# Tuning a minibinder against an Rrf2 family regulator

The target is an Rrf2 family transcriptional regulator from an Alphaproteobacteria bacterium: MKYVNPIVARQRAPMNVFNQTAEYALRVMAYLATIEGDRQVRSAEISTKARIPRHYVSKVLRRLVVAGLVDSRRGRGGGFQLARPPSTIHFIDILEATDFNADDRHCAFGLESCNAKAPCPLHPAWTELTRCVIEWANVTTLEAVQPDGVVPSIPPAQVSQG

The starting design is a three-helix, 81-residue minibinder: SSLNLKLLKKMLELLEEMAKNGVVDKEDGEKFRKFMEEQAEKYMGSKPLFALFMFFMVVPFMRFIEKVREEIKKKKKKKKG

Folding the sequences together gives this model.
Amino acid sequence: MKYVNPIVARQRAPMNVFNQTAEYALRVMAYLATIEGDRQVRSAEISTKARIPRHYVSKVLRRLVVAGLVDSRRGRGGGFQLARPPSTIHFIDILEATDFNADDRHCAFGLESCNAKAPCPLHPAWTELTRCVIEWANVTTLEAVQPDGVVPSIPPAQVSQG
Amino acid sequence: SSLNLKLLKKMLELLEEMAKNGVVDKEDGEKFRKFMEEQAEKYMGSKPLFALFMFFMVVPFMRFIEKVREEIKKKKKKKKG
Repeated sequence: MKYVNPIVARQRAPMNVFNQTAEYALRVMAYLATIEGDRQVRSAEISTKARIPRHYVSKVLRRLVVAGLVDSRRGRGGGFQLARPPSTIHFIDILEATDFNADDRHCAFGLESCNAKAPCPLHPAWTELTRCVIEWANVTTLEAVQPDGVVPSIPPAQVSQG
Repeated sequence: SSLNLKLLKKMLELLEEMAKNGVVDKEDGEKFRKFMEEQAEKYMGSKPLFALFMFFMVVPFMRFIEKVREEIKKKKKKKKG
């Protein structure tokens, strides 16, 4: 039986668990958390150190500034820095700045036959994972990344190819 | 820290269910699982490094899920075309 509900589909927000903007935002915040003192960091340095394309880093920084996570200062000697201590910044704050949507009522895989009323075999495991991600993001702060001062390399998308 | 281990377990459980249901190739799923377990073991002795690892493993895992989702969409289009 195929799922056909055009009115309900129009009213639902699409599932947006993680996108590229969220990944880059997490990298920016992790890098800024390693900066000592009141040093302002220019977008070019952030692009290089966090490995984010130059055009994309500006979009990410703007969202983080609007969300109150990053302070921006114009002029000579200006740049970017964390707006508040890392211990007060939860990962959920960063995800929400990037339009993160953890609605677990929709199928992560986009299968028309999978929804809350007719779940596929993956739906319970996906729902549990999503709930865990939110719980983890609510309690984990940016302070967790500070003791090392290292921004790790992101594994390639095809790590599973071995 | 128990939350980090719980999250890792849930990611591995979903990966296993995907392989069981033919959503992902069993060999590829096993390689990803081994990678995740090796990285977790490598960093388990340091709470800050383990938290950082879990942070950066969640993002690659979710991108892997999106890649699988796109492959499902691509197969639908090829059947129609």

The site is largely hydrophobic. Binder helix 1 lies along the target helix bearing W126, L129, C132 and W136, while helix 3 reaches target F18, L26, F91, F109 and the tail around P152.

All structures and outcomes here come from prediction, with no affinity ever measured. Each mutant is built on, and compared with, the best design so far, called the template. Substitutions always refer to the binder.

## L7E + L52V

L7 rests against target C132, V133 and W136, and L52 against target V145 and P152. The mutant is far less likely to bind, by the model, and gets no reliable placement. A carboxylate in a nonpolar patch is the likelier culprit, though the shorter valine may contribute.

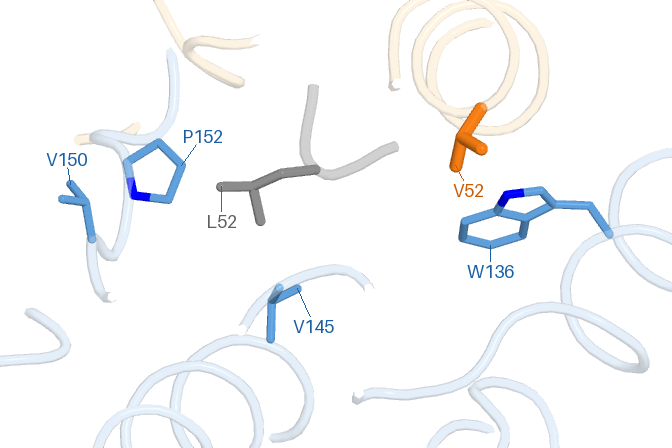
L52V overlaid on the template's pose near target V145 and P152, with the old side chain gray, the new one orange and target residues blue. In every panel, a dashed line is a polar contact in that particular model; the text goes by what most predictions agree on, which may be fewer bonds.

## M11D + L49N

M11 touches target L129, while L49 has no lasting partner. The pair is predicted to be strongly deleterious, leaving the complex uncertain. Aspartate forms helices poorly and would put a charge beside a leucine, which may explain the loss.

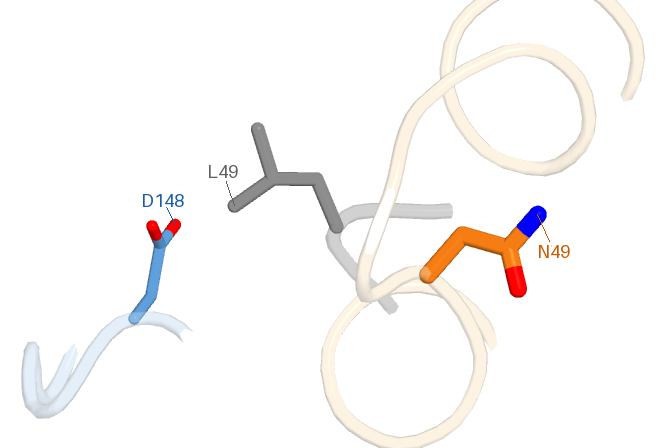
L49N overlaid on the template's pose near target D148.

## F61A + M62V + E66N

F61 meets target L129, M62 meets target F18, W126 and L129, and E66 makes no steady contact. By the model, this mutant is much less likely to bind. No dependable pose emerges, plausibly because shrinking two neighboring hydrophobic residues hollows out the interface.

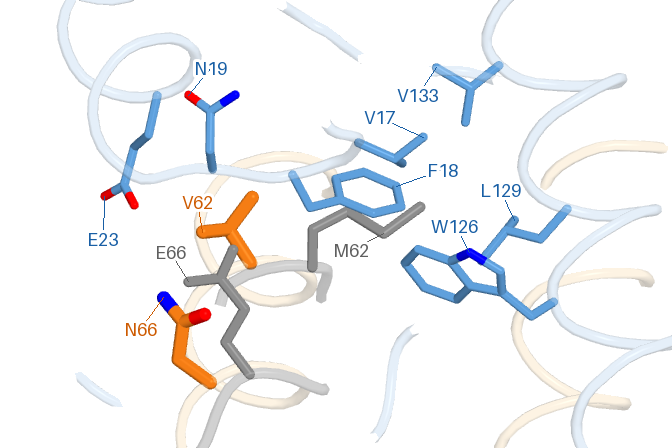
M62V + E66N with target F18, N19, E23, W126 and L129.

## L3Q + L14E + F64L

L3 covers target E135, W136 and V139, and L14 covers target A125 and W126. F64 has no regular target partner. The prediction is strongly deleterious, with no trustworthy binding mode. Polar residues at two points on helix 1 probably spoil its hydrophobic face.

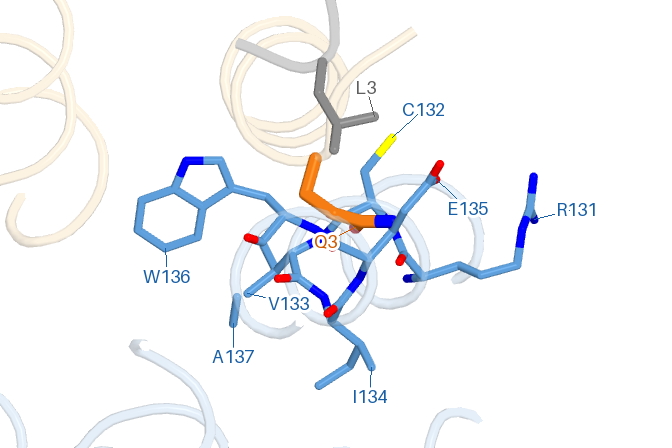
L3Q overlaid on the template's pose near target C132, E135 and W136.

## L14F + L49I + F56L

L14 lies on target A125 and W126, L49 has no steady contact, and F56 sits on target P152 and I154. This mutant is more likely to bind, by the model, and becomes the template.

In a shifted pose, F14 keeps the old contacts and adds target F109, L122 and L129. L56 retains only target P152, and I49 stays unengaged. The larger ring filling a hydrophobic hollow is the most plausible gain, although it is not tested alone.

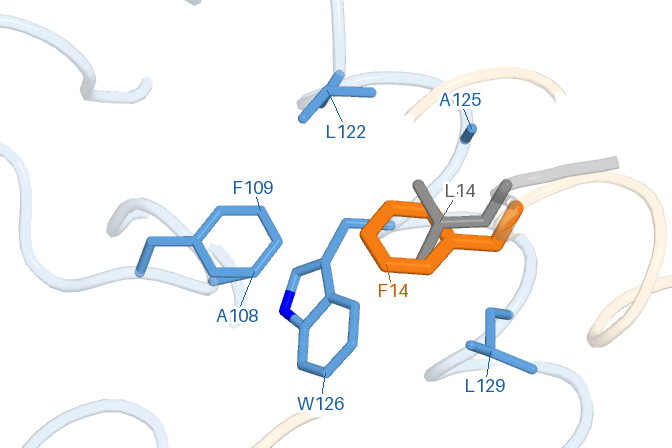
L14F among target F109, L122, A125, W126 and L129.

## F55I + M62I + R69M

In the new template, F55 contacts target L26, R27 and A30, and M62 contacts target F18. R69 leans on target F109 and hydrogen-bonds to the backbone of target F18 and A108. The combination is predicted to be deleterious.

The binder moves, bringing I55 to target F91 and W136. I62 adds target W126 and L129, and M69 touches target A108, F109 and L122 without the hydrogen bonds. Elsewhere, binder M18 and V23 leave target F109. The β-branched isoleucines may fit poorly, but the contacts single out no cause.

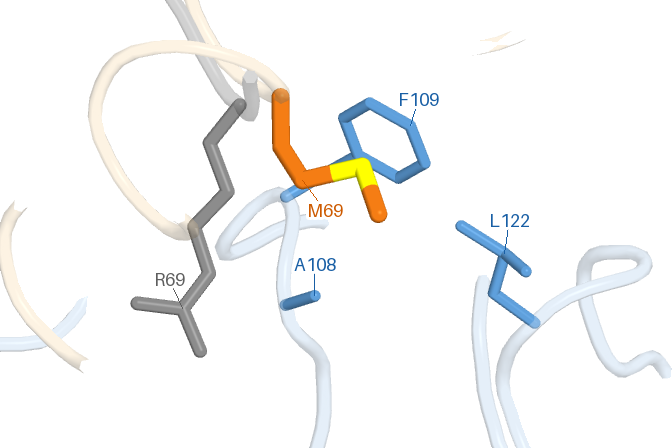
R69M near target A108, F109 and L122, with the old binder overlaid on the new pose.

## K10P + L52A

K10 touches target C132, and L52 touches target P152. The model makes this mutant less likely to bind. P10 reaches target L129 and C132, but the pose shifts, A52 loses contact, and binder K6 loses its salt bridge to target E135. A mid-helix proline probably distorts helix 1, while alanine seems too short for position 52.

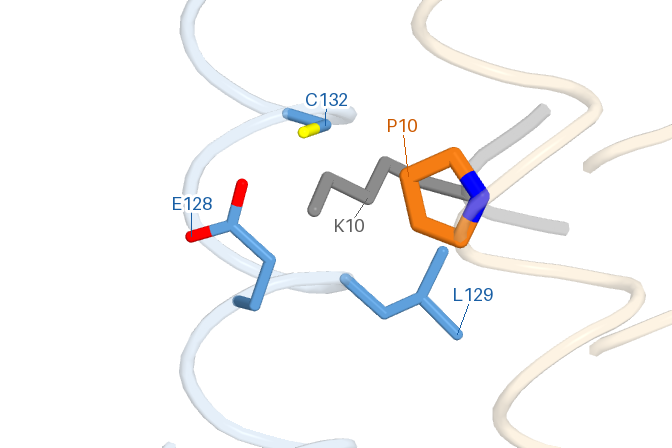
K10P beside target E128, L129 and C132.

## L7E + E17A + L56A

L7 sits on target C132, V133 and W136, E17 on target A125, and L56 on target P152. The set is predicted to be highly deleterious, and the binder cannot be placed with confidence. A second large loss involving L7E strengthens the suspicion that this patch rejects charge, though both alanines also remove contact surface.

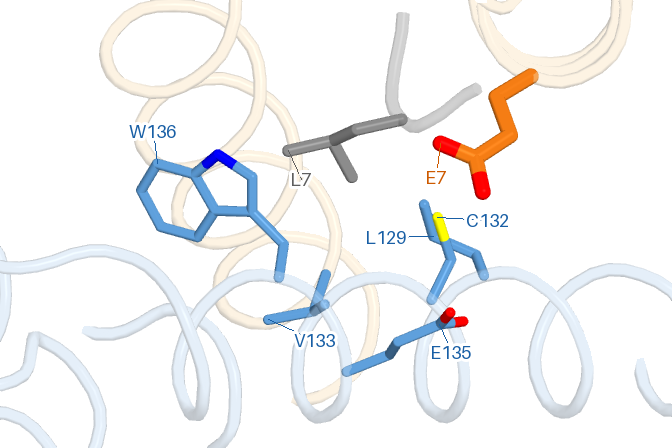
L7E overlaid on the template's pose near target C132, V133 and W136.

## L3K + D28K + F50A

L3 contacts target E135, W136 and V139, D28 grazes target S160, and F50 lies against target T140 and A144. Binding becomes far less likely, by the model, and the pose is unresolved. Losing two hydrophobic contacts probably outweighs any attraction between K3 and target E135.

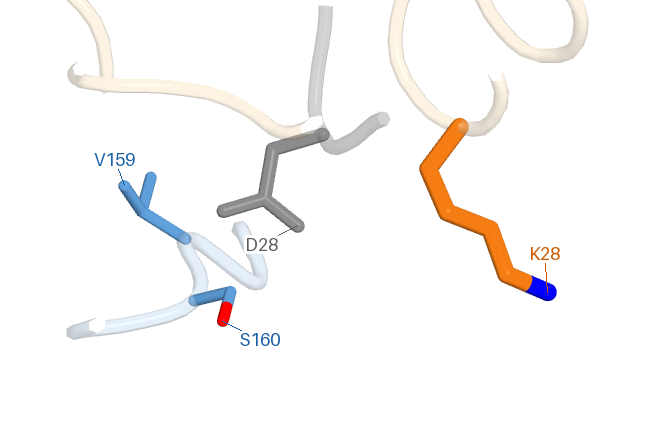
D28K overlaid on the template's pose near target V159 and S160.

## K6L + F55L

K6 touches target C132 and forms a salt bridge with target E135, while F55 meets target L26, R27 and A30. The pair is predicted to be neutral, so the template stays. L6 keeps target C132, L55 contacts target L26 and F91, and the shifted pose brings binder V58 to target V133 and W136. Either the salt bridge matters little or the new packing compensates.

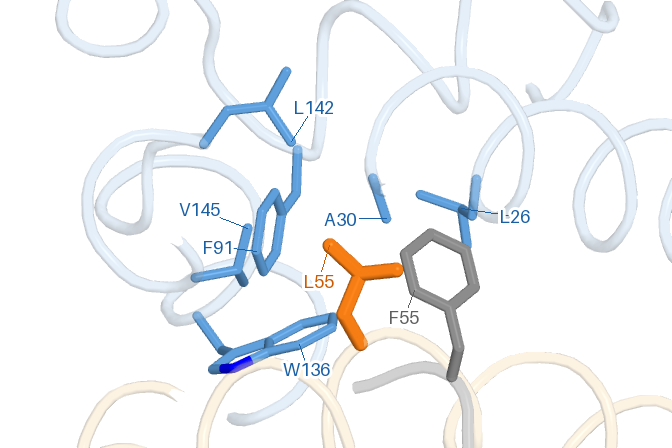
F55L near target L26, A30, F91 and W136, with the old binder overlaid on the new pose.

## N21D + A51L + R69N

N21 contacts target P121 and L122, and A51 brushes target A144. R69 has its backbone hydrogen bonds and its contact with target F109. This mutant is much less likely to bind, by the model, with no credible complex. Leucine could crowd position 51, or the short polar replacements could suit their nonpolar neighbors poorly.

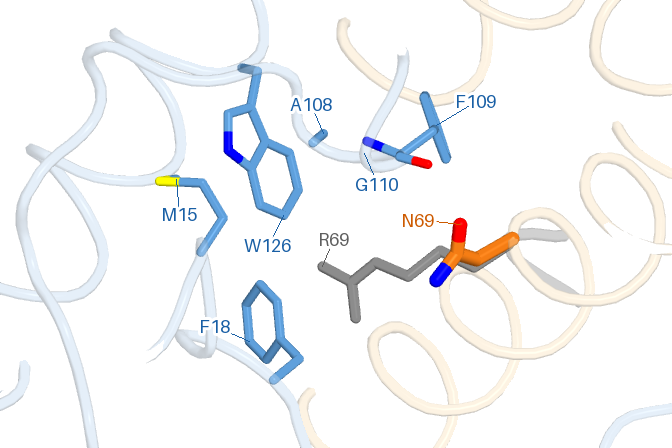
R69N overlaid on the template's pose near target F18, A108 and F109.

## P60H + R69I

P60, in the middle of helix 3, just reaches target A157. R69 still meets target F18, A108 and F109. The pair is predicted to be beneficial and is carried forward.

I69 contacts target A108 and F109, so the arginine's hydrogen bonds appear dispensable. H60 only skims target E23, I154 and P156. As the pose shifts, binder F32 and F35 gain target A157, and binder Y43 gains target P152. Removing the proline may relax helix 3 and help engage the target's tail, but either substitution could be responsible.

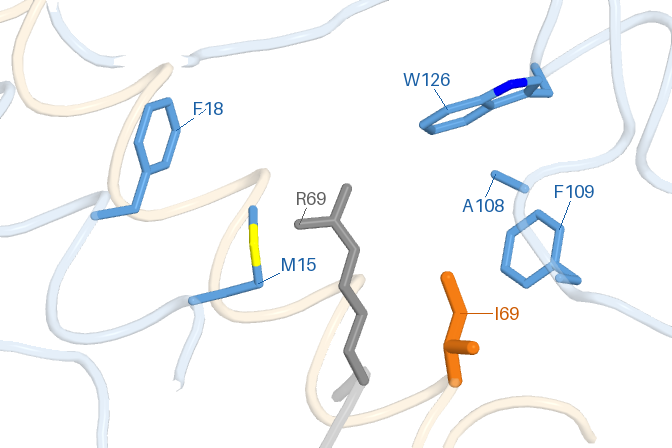
R69I with target F18, A108, F109 and W126.

## A51P + V68S + K76R

A51 lightly touches target F91, A144 and V145, V68 has no steady partner, and K76 grazes target G110, L111 and E112. By the model, the mutant is more likely to bind, making it the new template.

P51 settles against target F91, while S68 and R76 make no lasting contact. Binder K73 gains a hydrogen bond to the backbone of target F109, though binder F14 and M18 lose that residue. Position 51 is in the first turn of helix 3, where proline is well tolerated, so its compact ring may add packing at little cost.

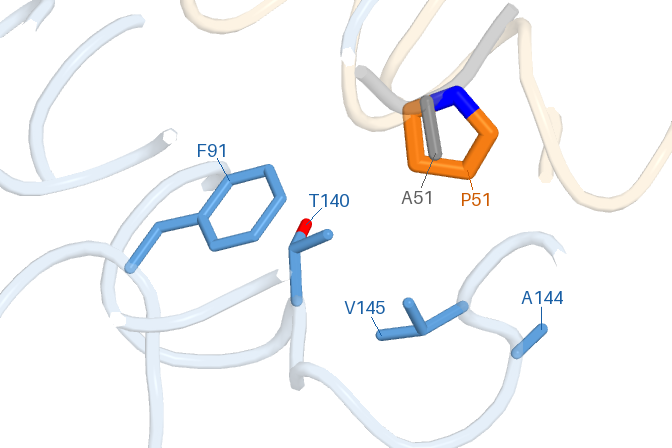
A51P near target F91, T140, A144 and V145.

## E17D + M62Y + E71K

E17 touches target A125, M62 nestles among target F100, W126, L129 and V133, and E71 meets target G162. The predicted effect is neutral, and the template is kept. D17 holds its contact, Y62 keeps the methionine's partners and adds target A102, and K71 only brushes the tail. The pocket at 62 apparently has room for a ring.

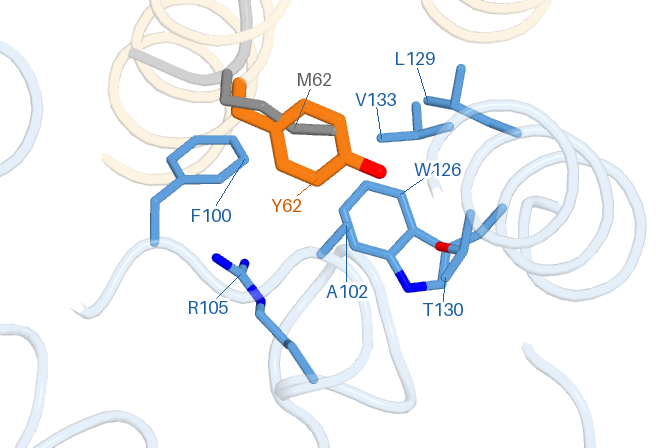
M62Y among target F100, A102, W126, L129 and V133.

## L52I + V58T

L52 contacts target L26, V151 and P152, and V58 contacts target V133 and W136. This mutant is about as likely to bind, by the model, and is not adopted. I52 trades target V151 for A30 and L142, while T58 loosens its hold on both partners. Near-identical side-chain sizes probably keep the effect small.

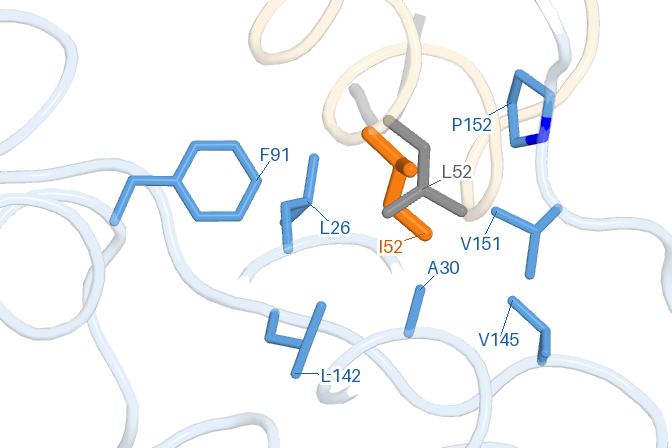
L52I near target L26, A30, L142, V151 and P152.

## The resulting design

The best design carries L14F + L49I + A51P + F56L + P60H + V68S + R69I + K76R: SSLNLKLLKKMLEFLEEMAKNGVVDKEDGEKFRKFMEEQAEKYMGSKPIFPLFMFLMVVHFMRFIEKSIEEIKKKRKKKKG

Its interface is predicted with confidence, and it is far more likely to bind than the start, by the model.

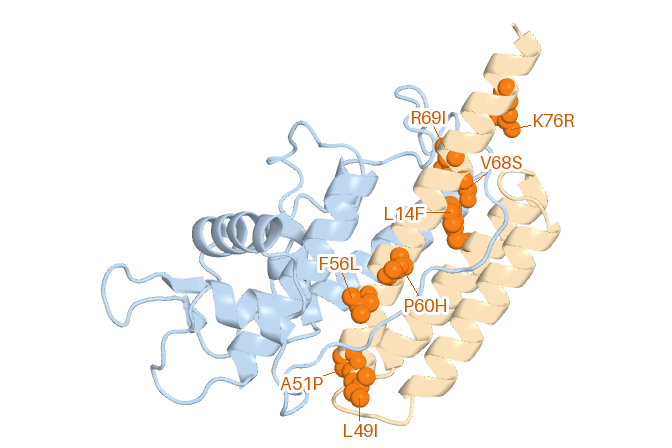
The final complex, with the target pale blue, the binder pale orange and side chains that differ from the start as orange spheres.

## What this target wants

Every substitution was tested in combination, so these preferences are inferences. On binder helix 1, the predictions favor leucines at 3 and 7 against target W136, and phenylalanine at 14 against target L122, W126 and L129.

On helix 3, they favor a compact proline at 51 beside target F91, and leucine-sized or larger hydrophobic residues at 52, 55 and 56 around target L26. Position 62 accepts methionine or tyrosine against target W126, and isoleucine suits 69 beside target F109. Binder D28, F32, F35 and Y43 on helix 2 hold the target's tail in the final model.

The predictions disfavor polar or charged residues at binder positions 3, 7, 11 and 14, trimming large interface side chains to alanine, and proline in the middle of a helix.